# Fitting a nanobody to a PTS transporter EIIB subunit

A methionine on a β-strand lies amid the site studied here, flanked by greasy side chains, a positively charged arginine and exposed backbone. The target is the PTS transporter subunit EIIB from Bacillota, possibly just one domain of it, and the binder is a nanobody. Every structure and every effect of a swap comes from computation, with nothing measured.

Target: MTNQVLASTILEKVGGKENVKSVTHCMTRLRFSLIEIEKANQDELKAMNEIMGVVYKGGQFQLIIGPQVTNLYDEVMQLLPNQDKLQEEHCKIKE

Starting nanobody: QVQLQESGGGLVQPGGSLRLSCAASGTTYGLILMGWYRQAPGKERELVASITDDGNTKYAESVEGRFTISRDNVKNTLYLQMNSLKPEDTAMYYCRDMMTGSWGQGTQVTVSS

Co-folded model of the target and the binder:
């Protein structure tokens, strides 16, 4: 599936555009701050071939995408009006 | 450029086990996202399992509960423990650095009575 279609699909499954406070990314992960976390469909996201994992950590809803994450982030930002681009610097989080 | 070398393939009876290894060298980036793929004759390569550098894993539904991906960050080695093997698991198995797209040369796994 294309990054444009993937971006719109992800936005639907995290509860819609209106549920997104902000989005950032790191080297492999797309990171969402959501208004209502319960609107995100983790099971459907985990089932997508393009998503290597779903993690909720530190108040962020994270999707593990891999090396294409920057391109995907750009497509997501085109669908979210008035969002500034932000880059997270903690992609390698010690657990 | 990362170099990947798989080992541990072979012939095994149904219900048996094998452990695949993938030694990685030449990386300057670290092994951030690694995977095992397989390709049966006449089929496309499919992702079997993936693992991040912090240990987050994902499995194909067909192998969930039977296969375990793991890694040794000191040795830069990726593993696939394969239990309860079925004839349908017969394939060439490939290690991949999913950040760079680099492939190993593959190791054959054959499950036959």

Numbering runs sequentially along each chain, without an antibody scheme. Residues belong to the binder unless marked as the target's.

At the start, Tyr29 and Ile32 in CDR1 rest on target Met27, as does Met99 in CDR3. In CDR2, Thr52 and Asn56 meet target Ile64, Asp54 pairs with target Arg29, and Lys58 lies against target Met52. Each mutant is compared with the current lead, initially this design.

## Phenylalanine in place of Leu33, arginine in place of Asp54

Q: Imagine a mutant with just these swaps. How would its affinity compare?

A: Predicted affinity is far lower, and no reliable pose emerges. Leu33, in CDR1, only grazes target Met52 and Gly66. Arginine at 54 would turn the salt bridge with target Arg29 into repulsion, a plausible cause, though the added ring may also matter.

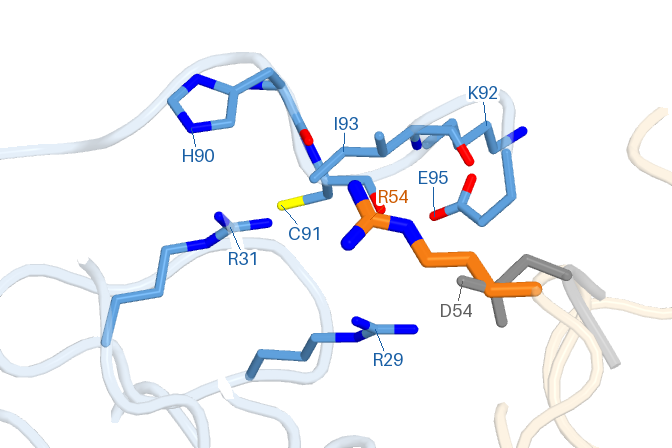
Arginine in place of Asp54, overlaid on the earlier pose near target Arg29 and Glu95, with the old side chain gray, the new orange and target residues blue. Here and below, any dashes link polar atoms that lie close in one sampled model; a bond that most other predictions lack is treated as absent in the text.

## Proline in place of Thr52, tyrosine in place of Lys58

Q: What impact do these swaps have on binding strength?

A: Modelled strength falls sharply, leaving the pose uncertain. Lys58 hydrogen-bonds to the backbone of target Lys46, Met48 and Ile51, an arrangement tyrosine is unlikely to copy. Proline may also distort CDR2 where Thr52 meets target Ile64.

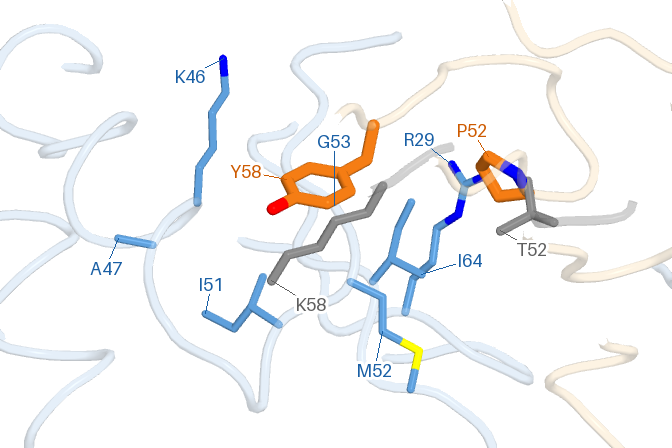
Proline in place of Thr52 and tyrosine in place of Lys58, with target Lys46, Ile51, Met52 and Ile64.

## Asparagine in place of Ser50, glutamate in place of Asp54

Q: What is the verdict on this CDR2 pair?

A: Beneficial, by prediction, and the mutant becomes the current lead. Ser50 hardly reaches target Met52, whereas asparagine nestles against it and hydrogen-bonds to its backbone. Glu54 keeps the bridge to target Arg29, adds one to target Lys57 and touches target Glu95. Either swap could supply the gain.

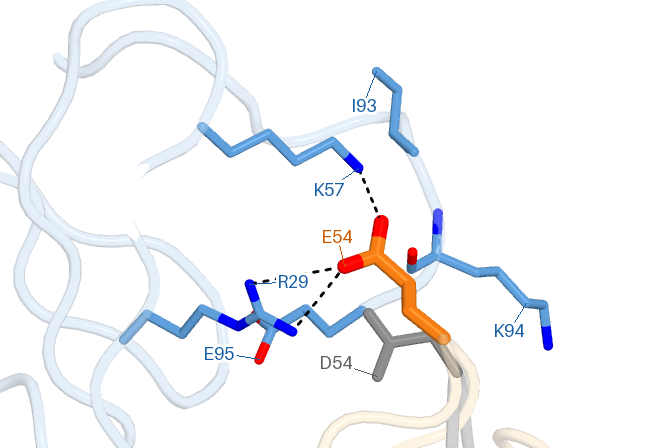
Glutamate in place of Asp54, with target Arg29, Lys57 and Glu95.

## Glutamine in place of Tyr29, tryptophan in place of Leu33

Q: Should I expect these CDR1 swaps to boost binding?

A: No, expect a steep decline, with no dependable pose. In the current lead, Tyr29 has a backbone hydrogen bond with target Lys94, and Leu33 leans on target Met52. Tryptophan may be too bulky there, but its effect is not isolated.

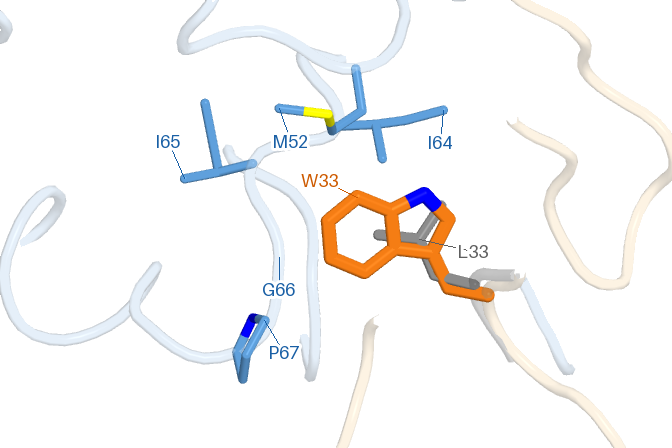
Tryptophan in place of Leu33, overlaid on the earlier pose near target Met52, Ile64 and Gly66.

## Isoleucine in place of Leu33, lysine in place of Thr52

Q: Do these swaps reduce binding?

A: Yes, predicted binding drops greatly and the docking becomes unclear. Lysine would bring a long, charged chain to threonine's spot against target Ile64, near the positive target Arg29. Isoleucine's earlier branching might also fit target Met52 poorly.

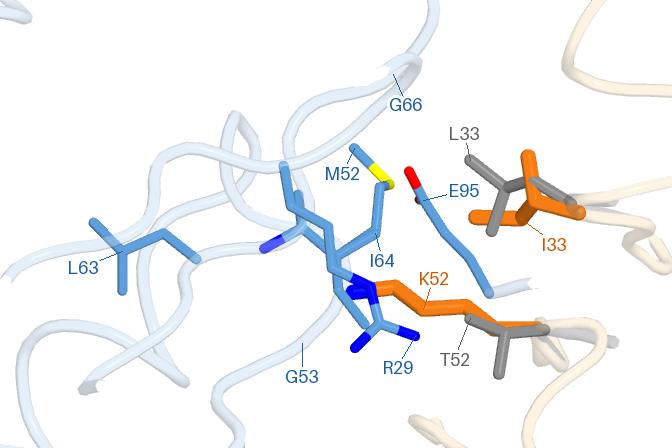
Isoleucine in place of Leu33 and lysine in place of Thr52, overlaid on the earlier pose near target Arg29, Met52 and Ile64.

## Serine in place of Tyr29

Q: Suppose only this residue changes. How would affinity compare?

A: Computed affinity is higher, so Ser29 joins the current lead. The hydrogen bond with target Lys94 disappears, and serine makes no lasting contact. The contacts do not explain the gain.

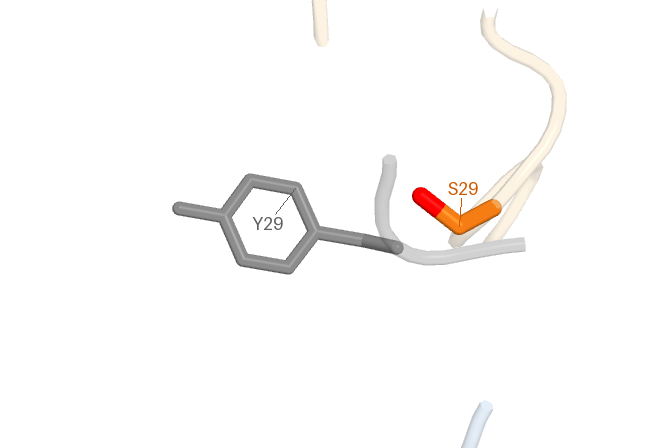
Serine in place of Tyr29, with no target residue close enough to draw.

## Leucine in place of Ile32, valine in place of Asn56

Q: How do these swaps affect binding strength?

A: Predicted strength increases, and both carry forward. Leu32 keeps the contact with target Met27 and adds target Thr28. In the preceding lead, Asn56 hydrogen-bonds to target Arg29 and touches target Val55; valine gives up that bond but covers both target Val55 and Ile64. Met99 also gains target Gly66. Broader nonpolar packing probably outweighs the lost bond.

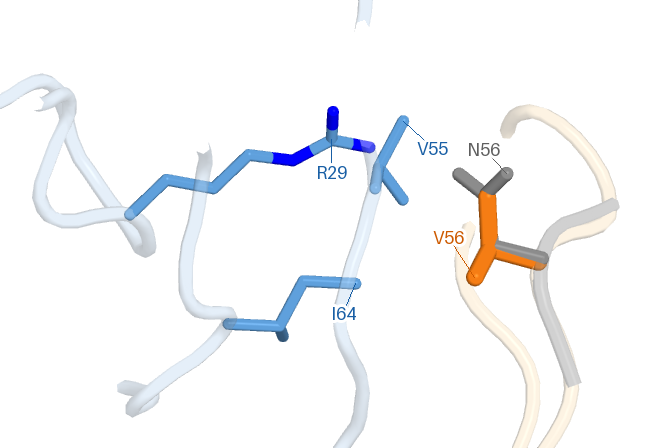
Valine in place of Asn56, with target Arg29, Val55 and Ile64.

## Arginine in place of Asn50, valine in place of Met99

Q: What is the verdict here?

A: Strongly detrimental in the prediction, with no settled pose. Arginine is probably too long to reproduce asparagine's bond to the backbone of target Met52. Valine may be too short to span target Thr28, Gly66 and Pro67 as methionine does.

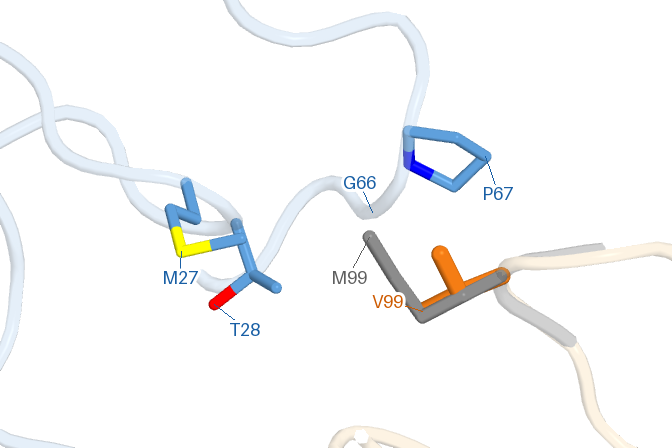
Valine in place of Met99, overlaid on the earlier pose near target Thr28, Gly66 and Pro67.

## Serine in place of Asn50, phenylalanine in place of Val56

Q: Should I expect a boost from this pair?

A: No, a large decline is predicted. Serine loses the backbone bond and only brushes target Met52. Phenylalanine still contacts target Val55 and Ile64, but Glu54 loses its bridge to target Lys57, perhaps because the ring shifts CDR2.

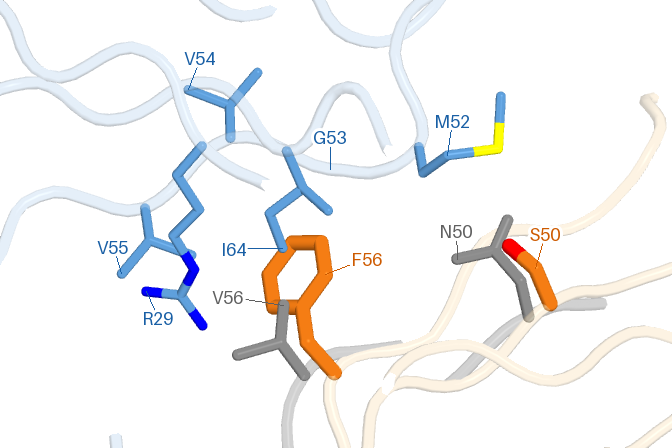
Serine in place of Asn50 and phenylalanine in place of Val56, with target Met52, Val55 and Ile64.

## Tyrosine in place of Asn50

Q: Does this swap reduce binding?

A: Yes, modelled binding falls heavily, and no convincing pose remains. This lone swap shows that position 50 matters. The ring probably cannot fit where a short amide meets the backbone of target Met52.

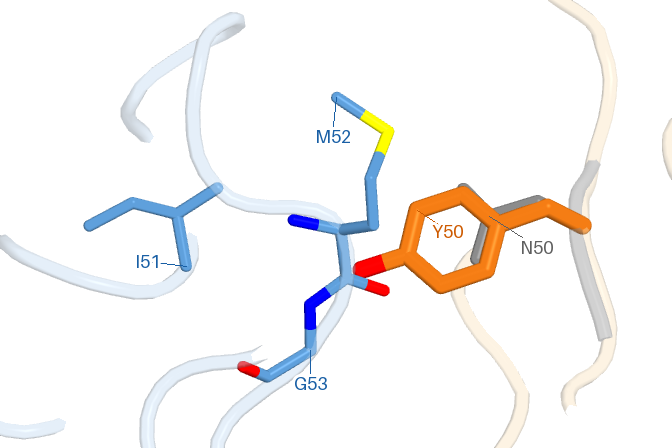
Tyrosine in place of Asn50, overlaid on the earlier pose near target Ile51, Met52 and Gly53.

## Tryptophan in place of Val56

Q: Picture the current lead with only this swap. How would affinity compare?

A: Expected affinity is much lower, and the pose is unresolved. Valine sits on target Val55 and Ile64. Together with the phenylalanine mutant, this suggests that the patch welcomes nonpolar chains but accommodates rings poorly.

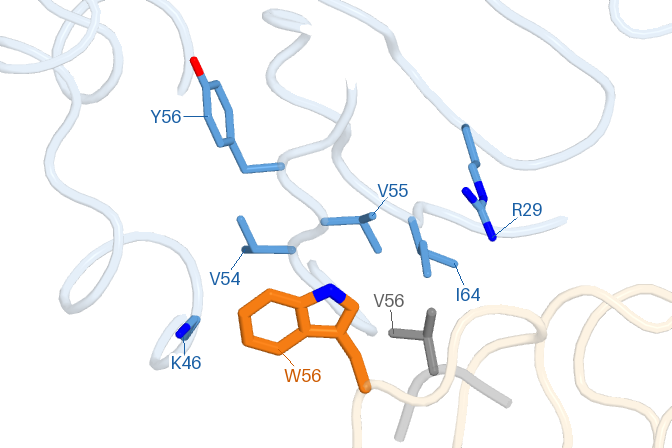
Tryptophan in place of Val56, with target Arg29, Val55 and Ile64.

## Serine in place of Leu32, asparagine in place of Lys58

Q: What happens to binding strength?

A: Predicted strength decreases greatly, with no trustworthy pose. Serine offers little surface for target Met27 and Thr28, while asparagine lacks the reach and charge that lysine brings to the target backbone. Either loss could be responsible.

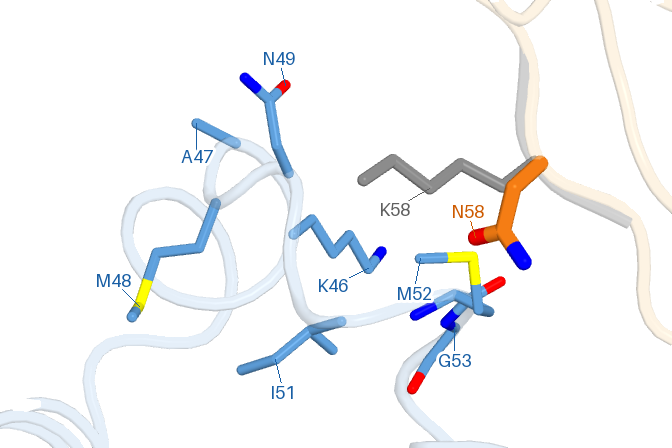
Asparagine in place of Lys58, overlaid on the earlier pose near target Lys46, Met48 and Ile51.

## Tryptophan in place of Asp53, tyrosine in place of Met99

Q: What is the verdict on these two rings?

A: Roughly neutral as computed, so the current lead stays. In CDR2, Trp53 keeps aspartate's contact with target Lys94 and adds target Glu95. Tyr99 retains target Thr28 and Pro67, trading target Gly66 for Met27. Leu33 picks up target Ile64 as Val56 lets it go. The gains and losses may cancel.

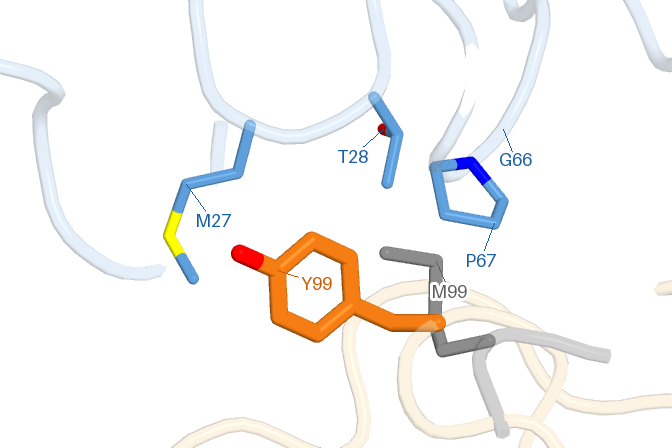
Tyrosine in place of Met99, with target Met27, Thr28, Gly66 and Pro67.

## Asparagine in place of Leu33, glutamine in place of Asn50

Q: Should I expect these swaps to strengthen binding?

A: No, expect a marked decline and no clear pose. Both original residues press on target Met52. Asparagine makes a greasy contact polar, and glutamine's extra carbon may carry its amide past the backbone partner.

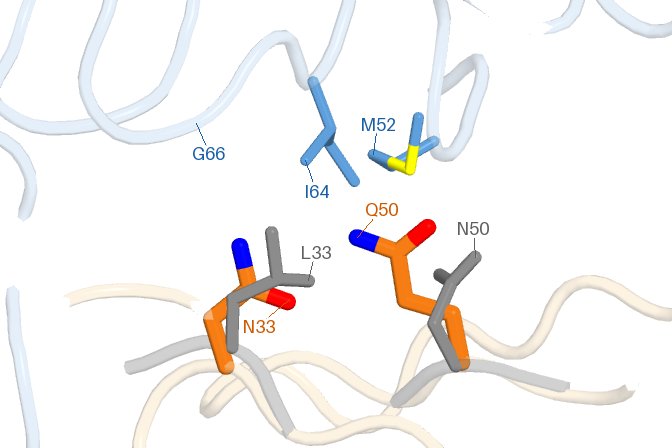
Asparagine in place of Leu33 and glutamine in place of Asn50, overlaid on the earlier pose near target Met52 and Ile64.

## Tyrosine in place of Thr52

Q: Does this swap weaken binding?

A: Yes, severely in the prediction, which finds no firm pose. Threonine's place against target Ile64 appears too tight for a ring, consistent with the earlier lysine mutant.

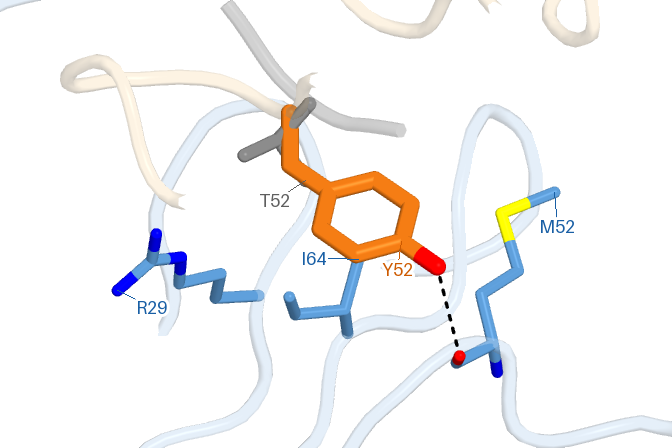
Tyrosine in place of Thr52, with target Arg29, Met52 and Ile64.

## Arginine in place of Asp53, aspartate in place of Glu54, leucine in place of Val56

Q: Imagine all three together. How would affinity compare?

A: Predicted affinity is higher, and this mutant becomes the current lead. Position 53 leaves target Lys94 and just skims target Glu95. Asp54 keeps both salt bridges, so glutamate's length is not required. Leu56 adds target Gly53 to its contacts with target Val55 and Ile64, and Leu33 gains target Ile64. Fuller packing may explain the gain, though no swap is isolated.

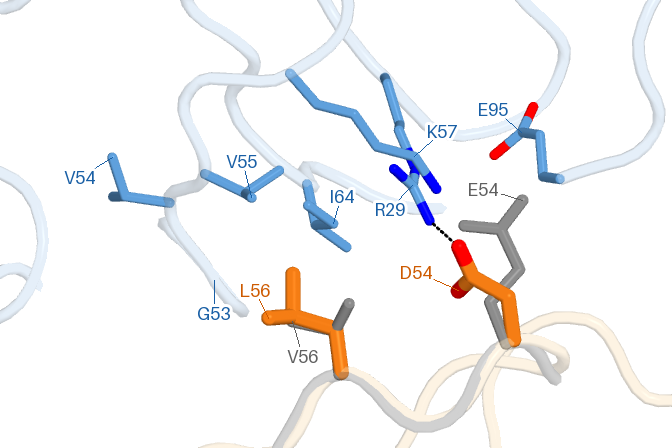
Aspartate in place of Glu54 and leucine in place of Val56, with target Arg29, Gly53, Val55, Lys57 and Ile64.

## What this target wants

That last mutant is the best overall, predicted to bind far better than the start and with a confidently modelled interface. Its changes from the start are Ser29, Leu32, Asn50, Arg53 and Leu56.

Final nanobody: QVQLQESGGGLVQPGGSLRLSCAASGTTSGLLLMGWYRQAPGKERELVANITRDGLTKYAESVEGRFTISRDNVKNTLYLQMNSLKPEDTAMYYCRDMMTGSWGQGTQVTVSS

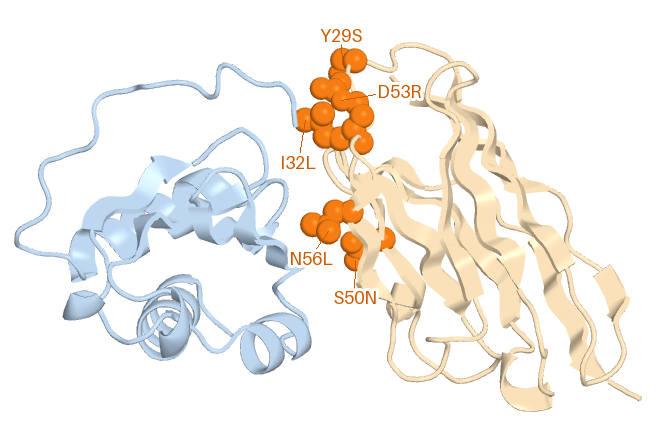
The final complex, with the target pale blue, the binder pale orange and side chains that differ from the start as orange spheres.

The predictions favor a nonpolar core over target Met52, Val55 and Ile64, built from Leu33, Met98, a compact Thr52 and a medium aliphatic chain at 56. Leu32 and Met99 cover the target loops around Thr28 and Pro67, and tyrosine appears tolerable at 99.

They also favor three polar anchors: Asn50 on the backbone of target Met52, Lys58 on the backbone of target Lys46, Met48 and Ile51, and an acid at 54 between target Arg29 and Lys57. Position 29 does better with serine than tyrosine, and 53 seems permissive.

The clearest things to avoid are large rings at 50, 52 and 56. Positive charge at 54, serine at 32 and replacements for Leu33 or Lys58 also look unfavorable, though that evidence comes only from paired swaps.